Interviewer: What is the target, and where is its site?

Designer: It is a DUF1064 domain-containing protein from Erythrobacteraceae. The site combines a helix bearing L98, A101 and H105 with loop residues including I56, L59 and R94.

Interviewer: The target sequence is MKRYFARKTLCVHGHTHASSREASRCADLHLRERLGEITNLQVEPQFWFQIDGQPIKHLNGRRVGYKPDFTYTELPSQQDVAEDVKAKNGHMERDVPLRMAIFRHLFPHIELRVVK

The starting design, a 91-residue minibinder, is QDEEKKIERLKFLASFFDLLLAIFEVNKDPKDFLENLKKIFDKLEDDYDEEDKKEMMKIFNELEKADSKTLRSILKSMYKRVKEQIKKAKQ

Structure prediction before any mutation:
Amino acid sequence: MKRYFARKTLCVHGHTHASSREASRCADLHLRERLGEITNLQVEPQFWFQIDGQPIKHLNGRRVGYKPDFTYTELPSQQDVAEDVKAKNGHMERDVPLRMAIFRHLFPHIELRVVK
Amino acid sequence: QDEEKKIERLKFLASFFDLLLAIFEVNKDPKDFLENLKKIFDKLEDDYDEEDKKEMMKIFNELEKADSKTLRSILKSMYKRVKEQIKKAKQ
Repeated sequence: MKRYFARKTLCVHGHTHASSREASRCADLHLRERLGEITNLQVEPQFWFQIDGQPIKHLNGRRVGYKPDFTYTELPSQQDVAEDVKAKNGHMERDVPLRMAIFRHLFPHIELRVVK
Repeated sequence: QDEEKKIERLKFLASFFDLLLAIFEVNKDPKDFLENLKKIFDKLEDDYDEEDKKEMMKIFNELEKADSKTLRSILKSMYKRVKEQIKKAKQ
């Protein structure tokens, strides 16, 4: 039996997500934005890693980065948040913890949360 | 099945070493960066595989013992060895 993959899901706002959990979270976050609890909601924004203005690159020359499922700003605190929605079976890609650690170190002003 | 799990673990290790090498290519103070990553990684109360966490922490601890002058060479050696093991496992 092949390894199974999360089914991509089209959400009510027209985004394609890797799973139904991400689609559900997208709907929840859009509601919170409409209610004024958060602002600047972004879906799957790409962050590229750099140190002192120099891009970090894989051995094959591709840039190293991290793409959280969502970013937004909480109100009234104005805390910037990045979310990574955990797959239903509790697994995440095996290199994600290291990318998350690098992200937390390079973007300490953004609170990275794993949403279960 | 056991062969697929071995290959997947080896690919994980290769990705881990590739990321560390990528950081150290541009970082002027790799020991400080490594120390910070270890602290952050150890504090991850996330739901990742406990065996993977233990393996990575073991690697971080070994790298901490390395002289900063040899750290990059040690990482390159570890990466090369893992890539060779992947090739042998696919035969």

What is our evidence?

Designer: Nothing has been measured; every structure and effect on binding is a prediction.

Interviewer: How does the candidate R9F+A22L+F33Q fare?

Designer: Predicted affinity falls sharply, and no reliable pose emerges. In binder helix 1, R9 lay near the like-charged target R94, and A22 grazed target I56–H58. In helix 2, F33 met target I51, H105 and L106. Crowding at 22 or losing that ring could be responsible.

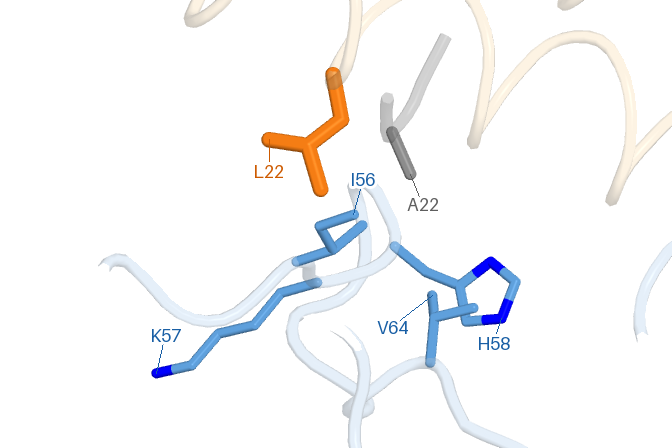
A22L beside target I56, K57, H58 and V64, with the old side chain gray, the new orange and target residues blue. Throughout, dashed lines are the polar contacts of just the one model drawn; the discussion ignores those that don't recur across predictions.

Interviewer: And F12P+F33A+D46S?

Designer: It is computed to be strongly unfavorable, leaving the pose uncertain. Binder F12 rested against target R94, while loop residue D46 had no steady partner. Proline may disrupt helix 1, but F33 also loses its ring.

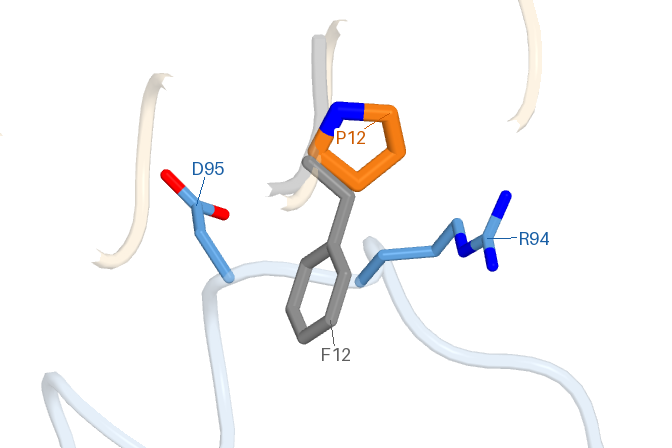
F12P overlaid on the earlier pose, near target R94 and D95.

Interviewer: What about F16L+F41Y+D47M?

Designer: The modelled interface improves, making this the best design so far. Helix 1 keeps touching target L98 through L16, while Y41 in helix 2 loses the phenylalanine's faint contacts. In the binder loop, M47 reaches target K86 and P97, where aspartate had no steady contact. That greasy side chain may help, though it isn't isolated.

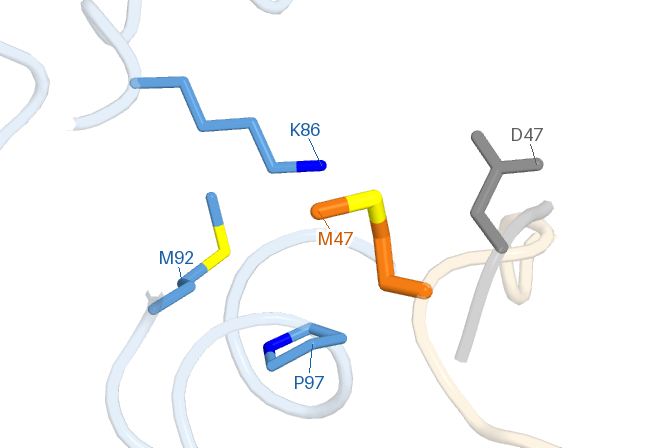
D47M near target K86, M92 and P97, with the old binder overlaid on the new pose.

Interviewer: What does A22L+E45V+D52T do?

Designer: It is predicted to be severely deleterious, with no dependable pose. It enlarges position 22 again and removes the acids behind salt bridges from binder loop E45 to target R104 and helix 3's D52 to target R94. Either could matter.

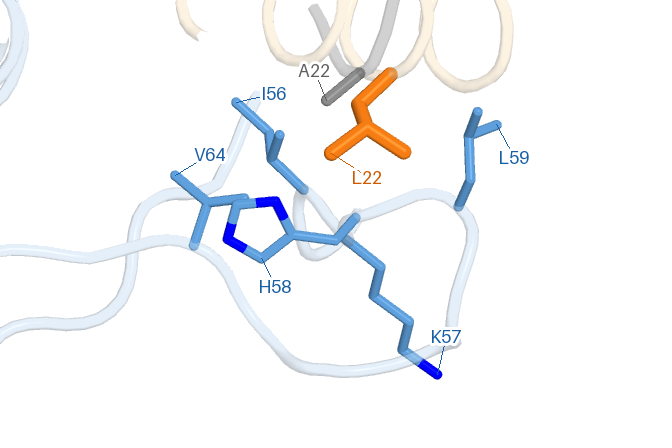
A22L beside target I56–L59 and V64.

Interviewer: And K43M alone?

Designer: Predicted affinity falls. In binder helix 2, methionine meets the same target residues as lysine: A101, R104 and H105. It is similarly long but uncharged, and the contacts don't explain the loss.

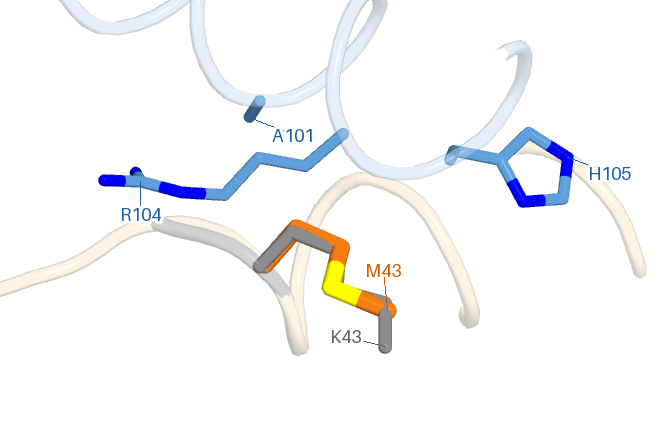
K43M against target A101, R104 and H105.

Interviewer: How about F12M+I23F+K43N?

Designer: The modelled interface deteriorates greatly. In helix 1, M12 keeps target R94 but loses D95, and F23 extends from target I56 to I51 and I102. The shorter N43 loses lysine's contacts, and the pose shifts. Extra bulk at 23 may displace the helix.

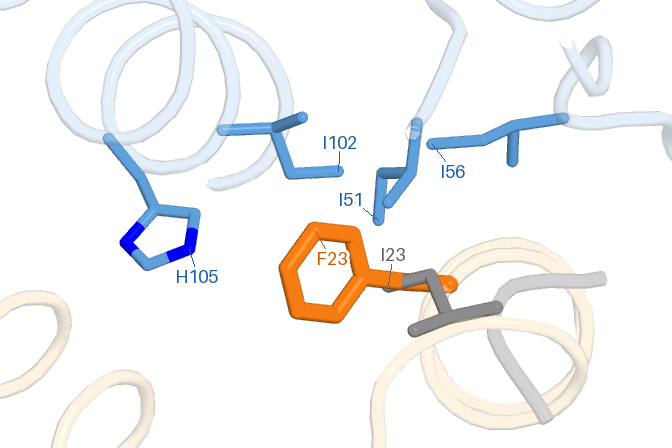
I23F among target I51, I56, I102 and H105.

Interviewer: What happens with L21S+I23Q+K39T?

Designer: It is computed to be highly unfavorable and cannot be placed reliably. Binder L21 and I23 touched target L59 and I56, while K39 in helix 2 lay against target H105. Polar replacements probably suit those hydrophobic loop residues poorly.

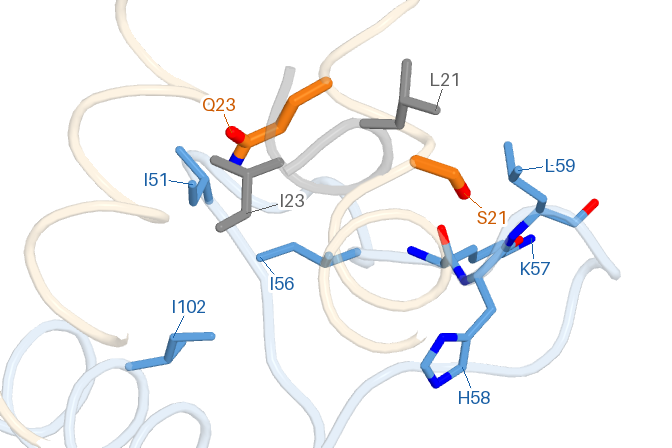
I23Q and L21S overlaid on the earlier pose, near target I51, I56, L59 and I102.

Interviewer: And I40T?

Designer: That edit is predicted to be deleterious. From helix 2, isoleucine covered target A101, I102 and H105. Threonine keeps only A101, adding a hydrogen bond to its backbone. Hydrophobic coverage seems worth more here than that bond.

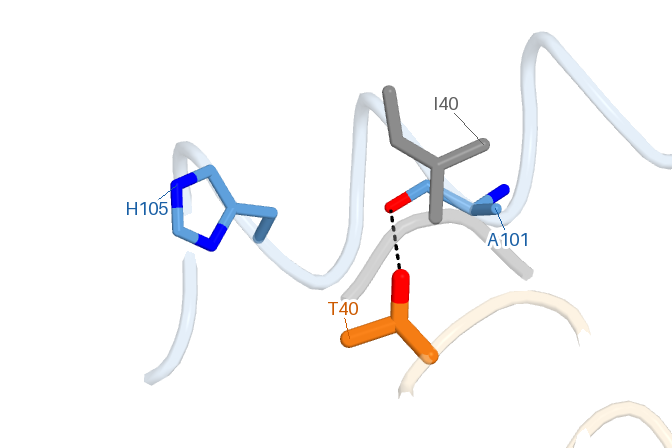
I40T near target A101 and H105, with the old binder overlaid on the new pose.

Interviewer: What of L21V+A22S+V26M?

Designer: Predicted affinity falls steeply. Along helix 1, V21 only brushes target L59, and M26 keeps target Q54 but loses I51 and I56. S22 gains a hydrogen bond to the backbone of target K57, apparently too little to offset the lost hydrophobic contact.

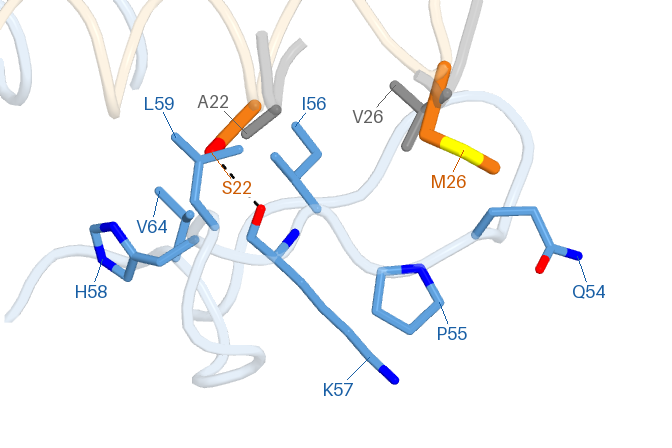
V26M and A22S along target Q54–L59 and V64.

Interviewer: And S15N+L19A+L44F?

Designer: The modelled interface deteriorates drastically, with no trustworthy pose. In helix 1, S15 skimmed target D95 and L19 met target V64 and L98. Binder loop L44 touched target L98 and A101. Alanine may leave a cavity, or phenylalanine may crowd the patch.

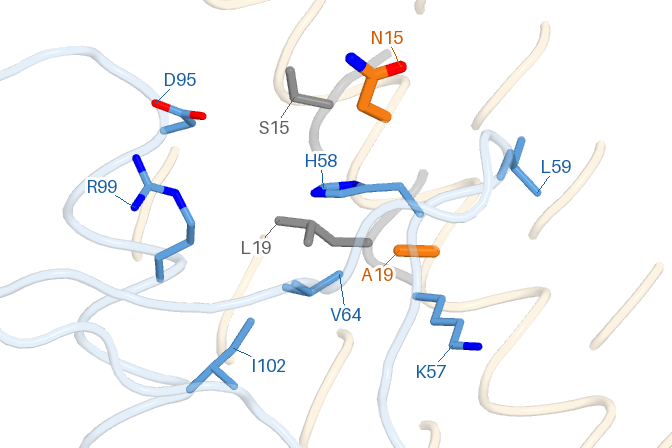
L19A and S15N overlaid on the earlier pose, near target H58, V64, D95 and I102.

Interviewer: What does S73A do?

Designer: It is predicted to be beneficial and is carried forward. This helix 4 position has no steady target contact before or after, so the effect appears indirect. Alanine may stabilize the helix. Elsewhere, binder L16 and L19 gain target D95, while L21 loses target L59.

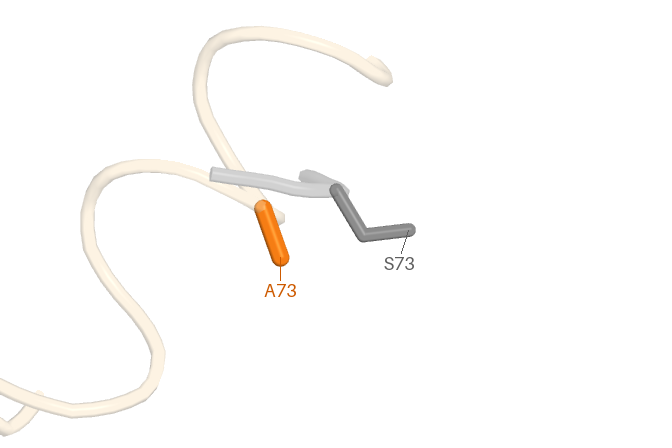
S73A, with no target residue close enough to draw.

Interviewer: How does A14K+V26A+S77A compare?

Designer: It is predicted to be neutral and isn't kept. Positions 14 in helix 1 and 77 in helix 4 have no steady target contact either way. A26 trades target I51 and Q54 for I56, suggesting a smaller nonpolar residue is tolerable there.

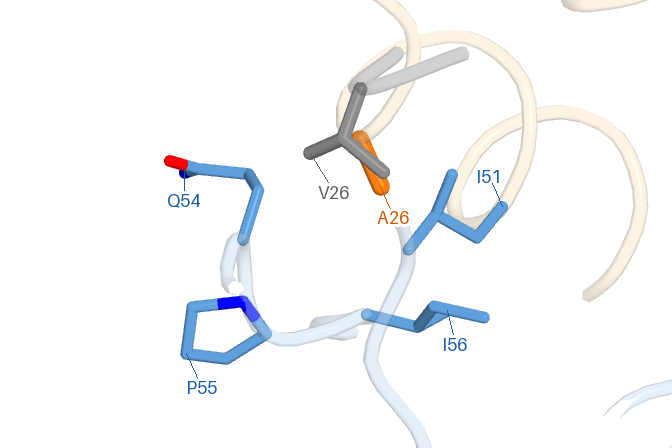
V26A beside target I51, Q54, P55 and I56.

Interviewer: And E8A+D46Y+D52N?

Designer: Predicted affinity falls. Binder loop Y46 reaches target K86, M92, M100 and V114, where aspartate only grazed K116. However, helix 1's residue 8 loses a backbone hydrogen bond to target R94, and N52 cannot keep the salt bridge to it. Those losses may outweigh the ring's gains.

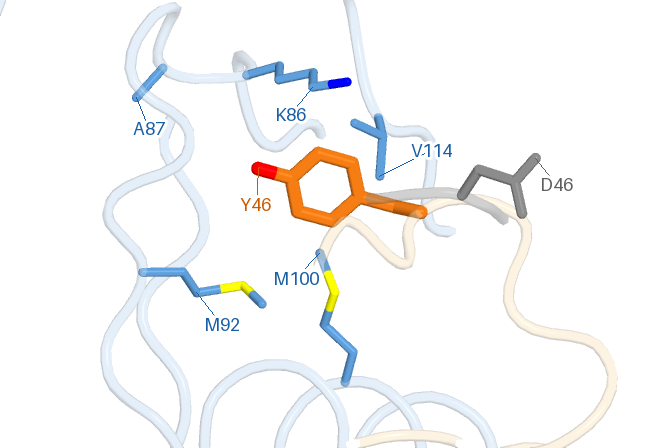
D46Y near target K86, M92, M100 and V114, with the old binder overlaid on the new pose.

Interviewer: What about L16F+A22G+Y41L?

Designer: It is computed to be favorable and becomes the best design so far. The restored F16 keeps target L98 but drops D95, and G22 just skims target I56 and K57. Y41 had come to touch target P97, L98 and A101; L41 doesn't. The pose shifts, with binder L21 regaining target L59 and V26 regaining I56. Glycine may let helix 1 settle against that loop, but no edit earns individual credit.

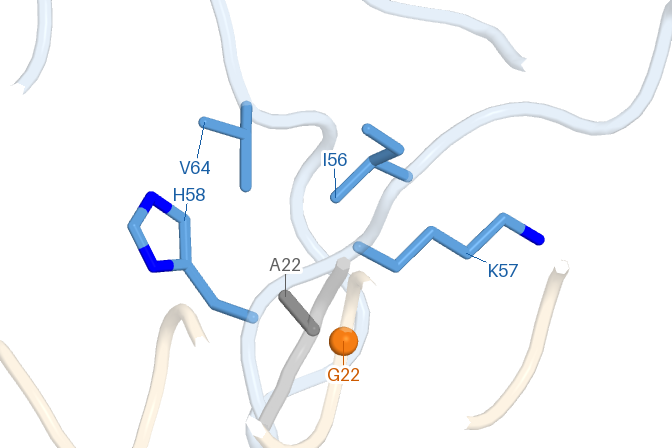
A22G beside target I56, K57, H58 and V64.

Interviewer: And S15D?

Designer: Predicted affinity is essentially unchanged, so serine stays. It grazed target D95; aspartate puts a like charge nearby, apparently at little cost.

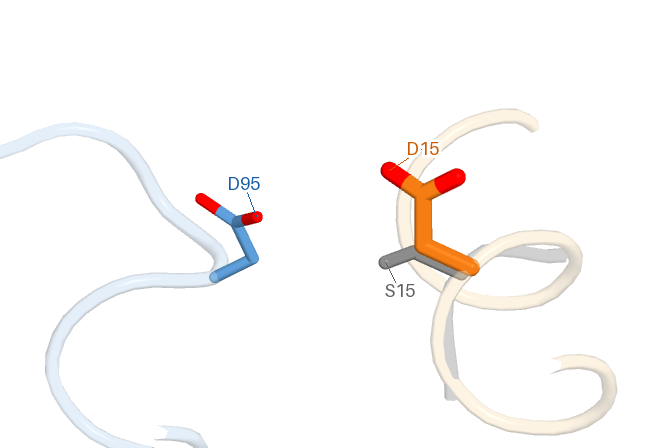
S15D near target D95.

Interviewer: What about S15D+K43F+F60L?

Designer: The modelled interface deteriorates. D15 forms a salt bridge with target R94 while still beside D95. F43 keeps lysine's partners, and position 60 in helix 3 has no steady target contact either way. Binder D46 loses its salt bridge to target R104. Since S15D alone is neutral, suspicion falls on the other edits, especially K43F given K43M's result.

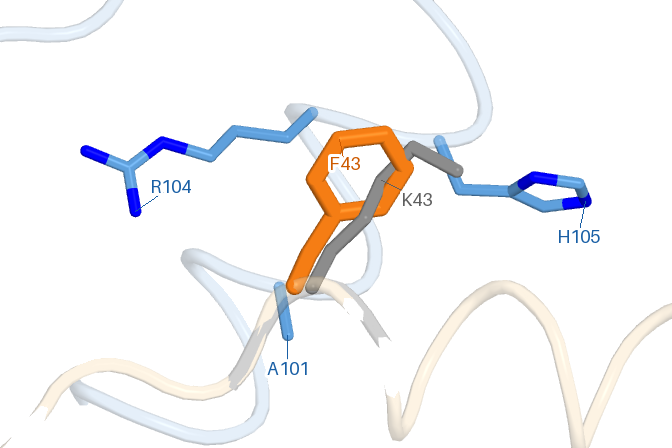
K43F against target A101, R104 and H105.

Interviewer: Which design is best overall?

Designer: The one carrying A22G+F41L+D47M+S73A relative to the start. Its predicted interface is far better and confidently modelled.

Its sequence is QDEEKKIERLKFLASFFDLLLGIFEVNKDPKDFLENLKKILDKLEDMYDEEDKKEMMKIFNELEKADSKTLRAILKSMYKRVKEQIKKAKQ

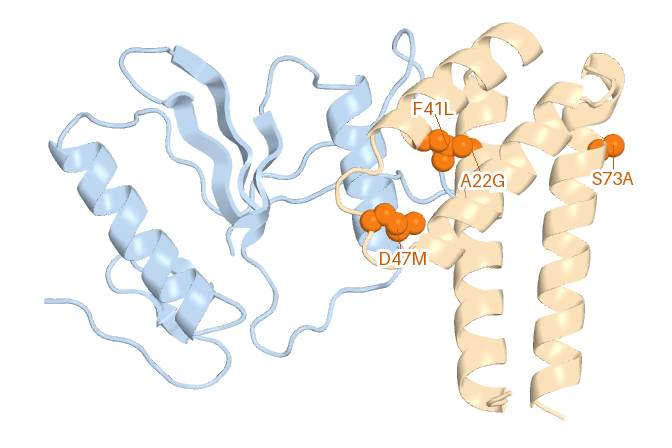
The final complex, with the target pale blue, the binder pale orange and side chains differing from the start as orange spheres.

Interviewer: What does this target want from a binder?

Designer: The predictions favor hydrophobic coverage of both loop and helix. Binder L21, I23 and V26 cover target L59, I56 and I51, with a tiny residue at 22. Binder F16, L19 and L44 gather around target L98, I40 covers A101 and I102, and M47 and Y48 meet P97. Binder F12 lies against target R94 and D95.

Polar contacts complete the modelled interface: binder D18 and N36 hydrogen-bond to target H58 and H105, while D52 and D46 pair with target R94 and R104. Lysine at 43 and alanine at 73 are preferred too.

The clearest things to avoid, as single edits show, are threonine at 40 and methionine at 43. Combined edits also argue against bulk at 22, shrinking L19 or L21, and removing the acid at 52. A new hydrogen bond or extra contact alone doesn't ensure higher predicted affinity.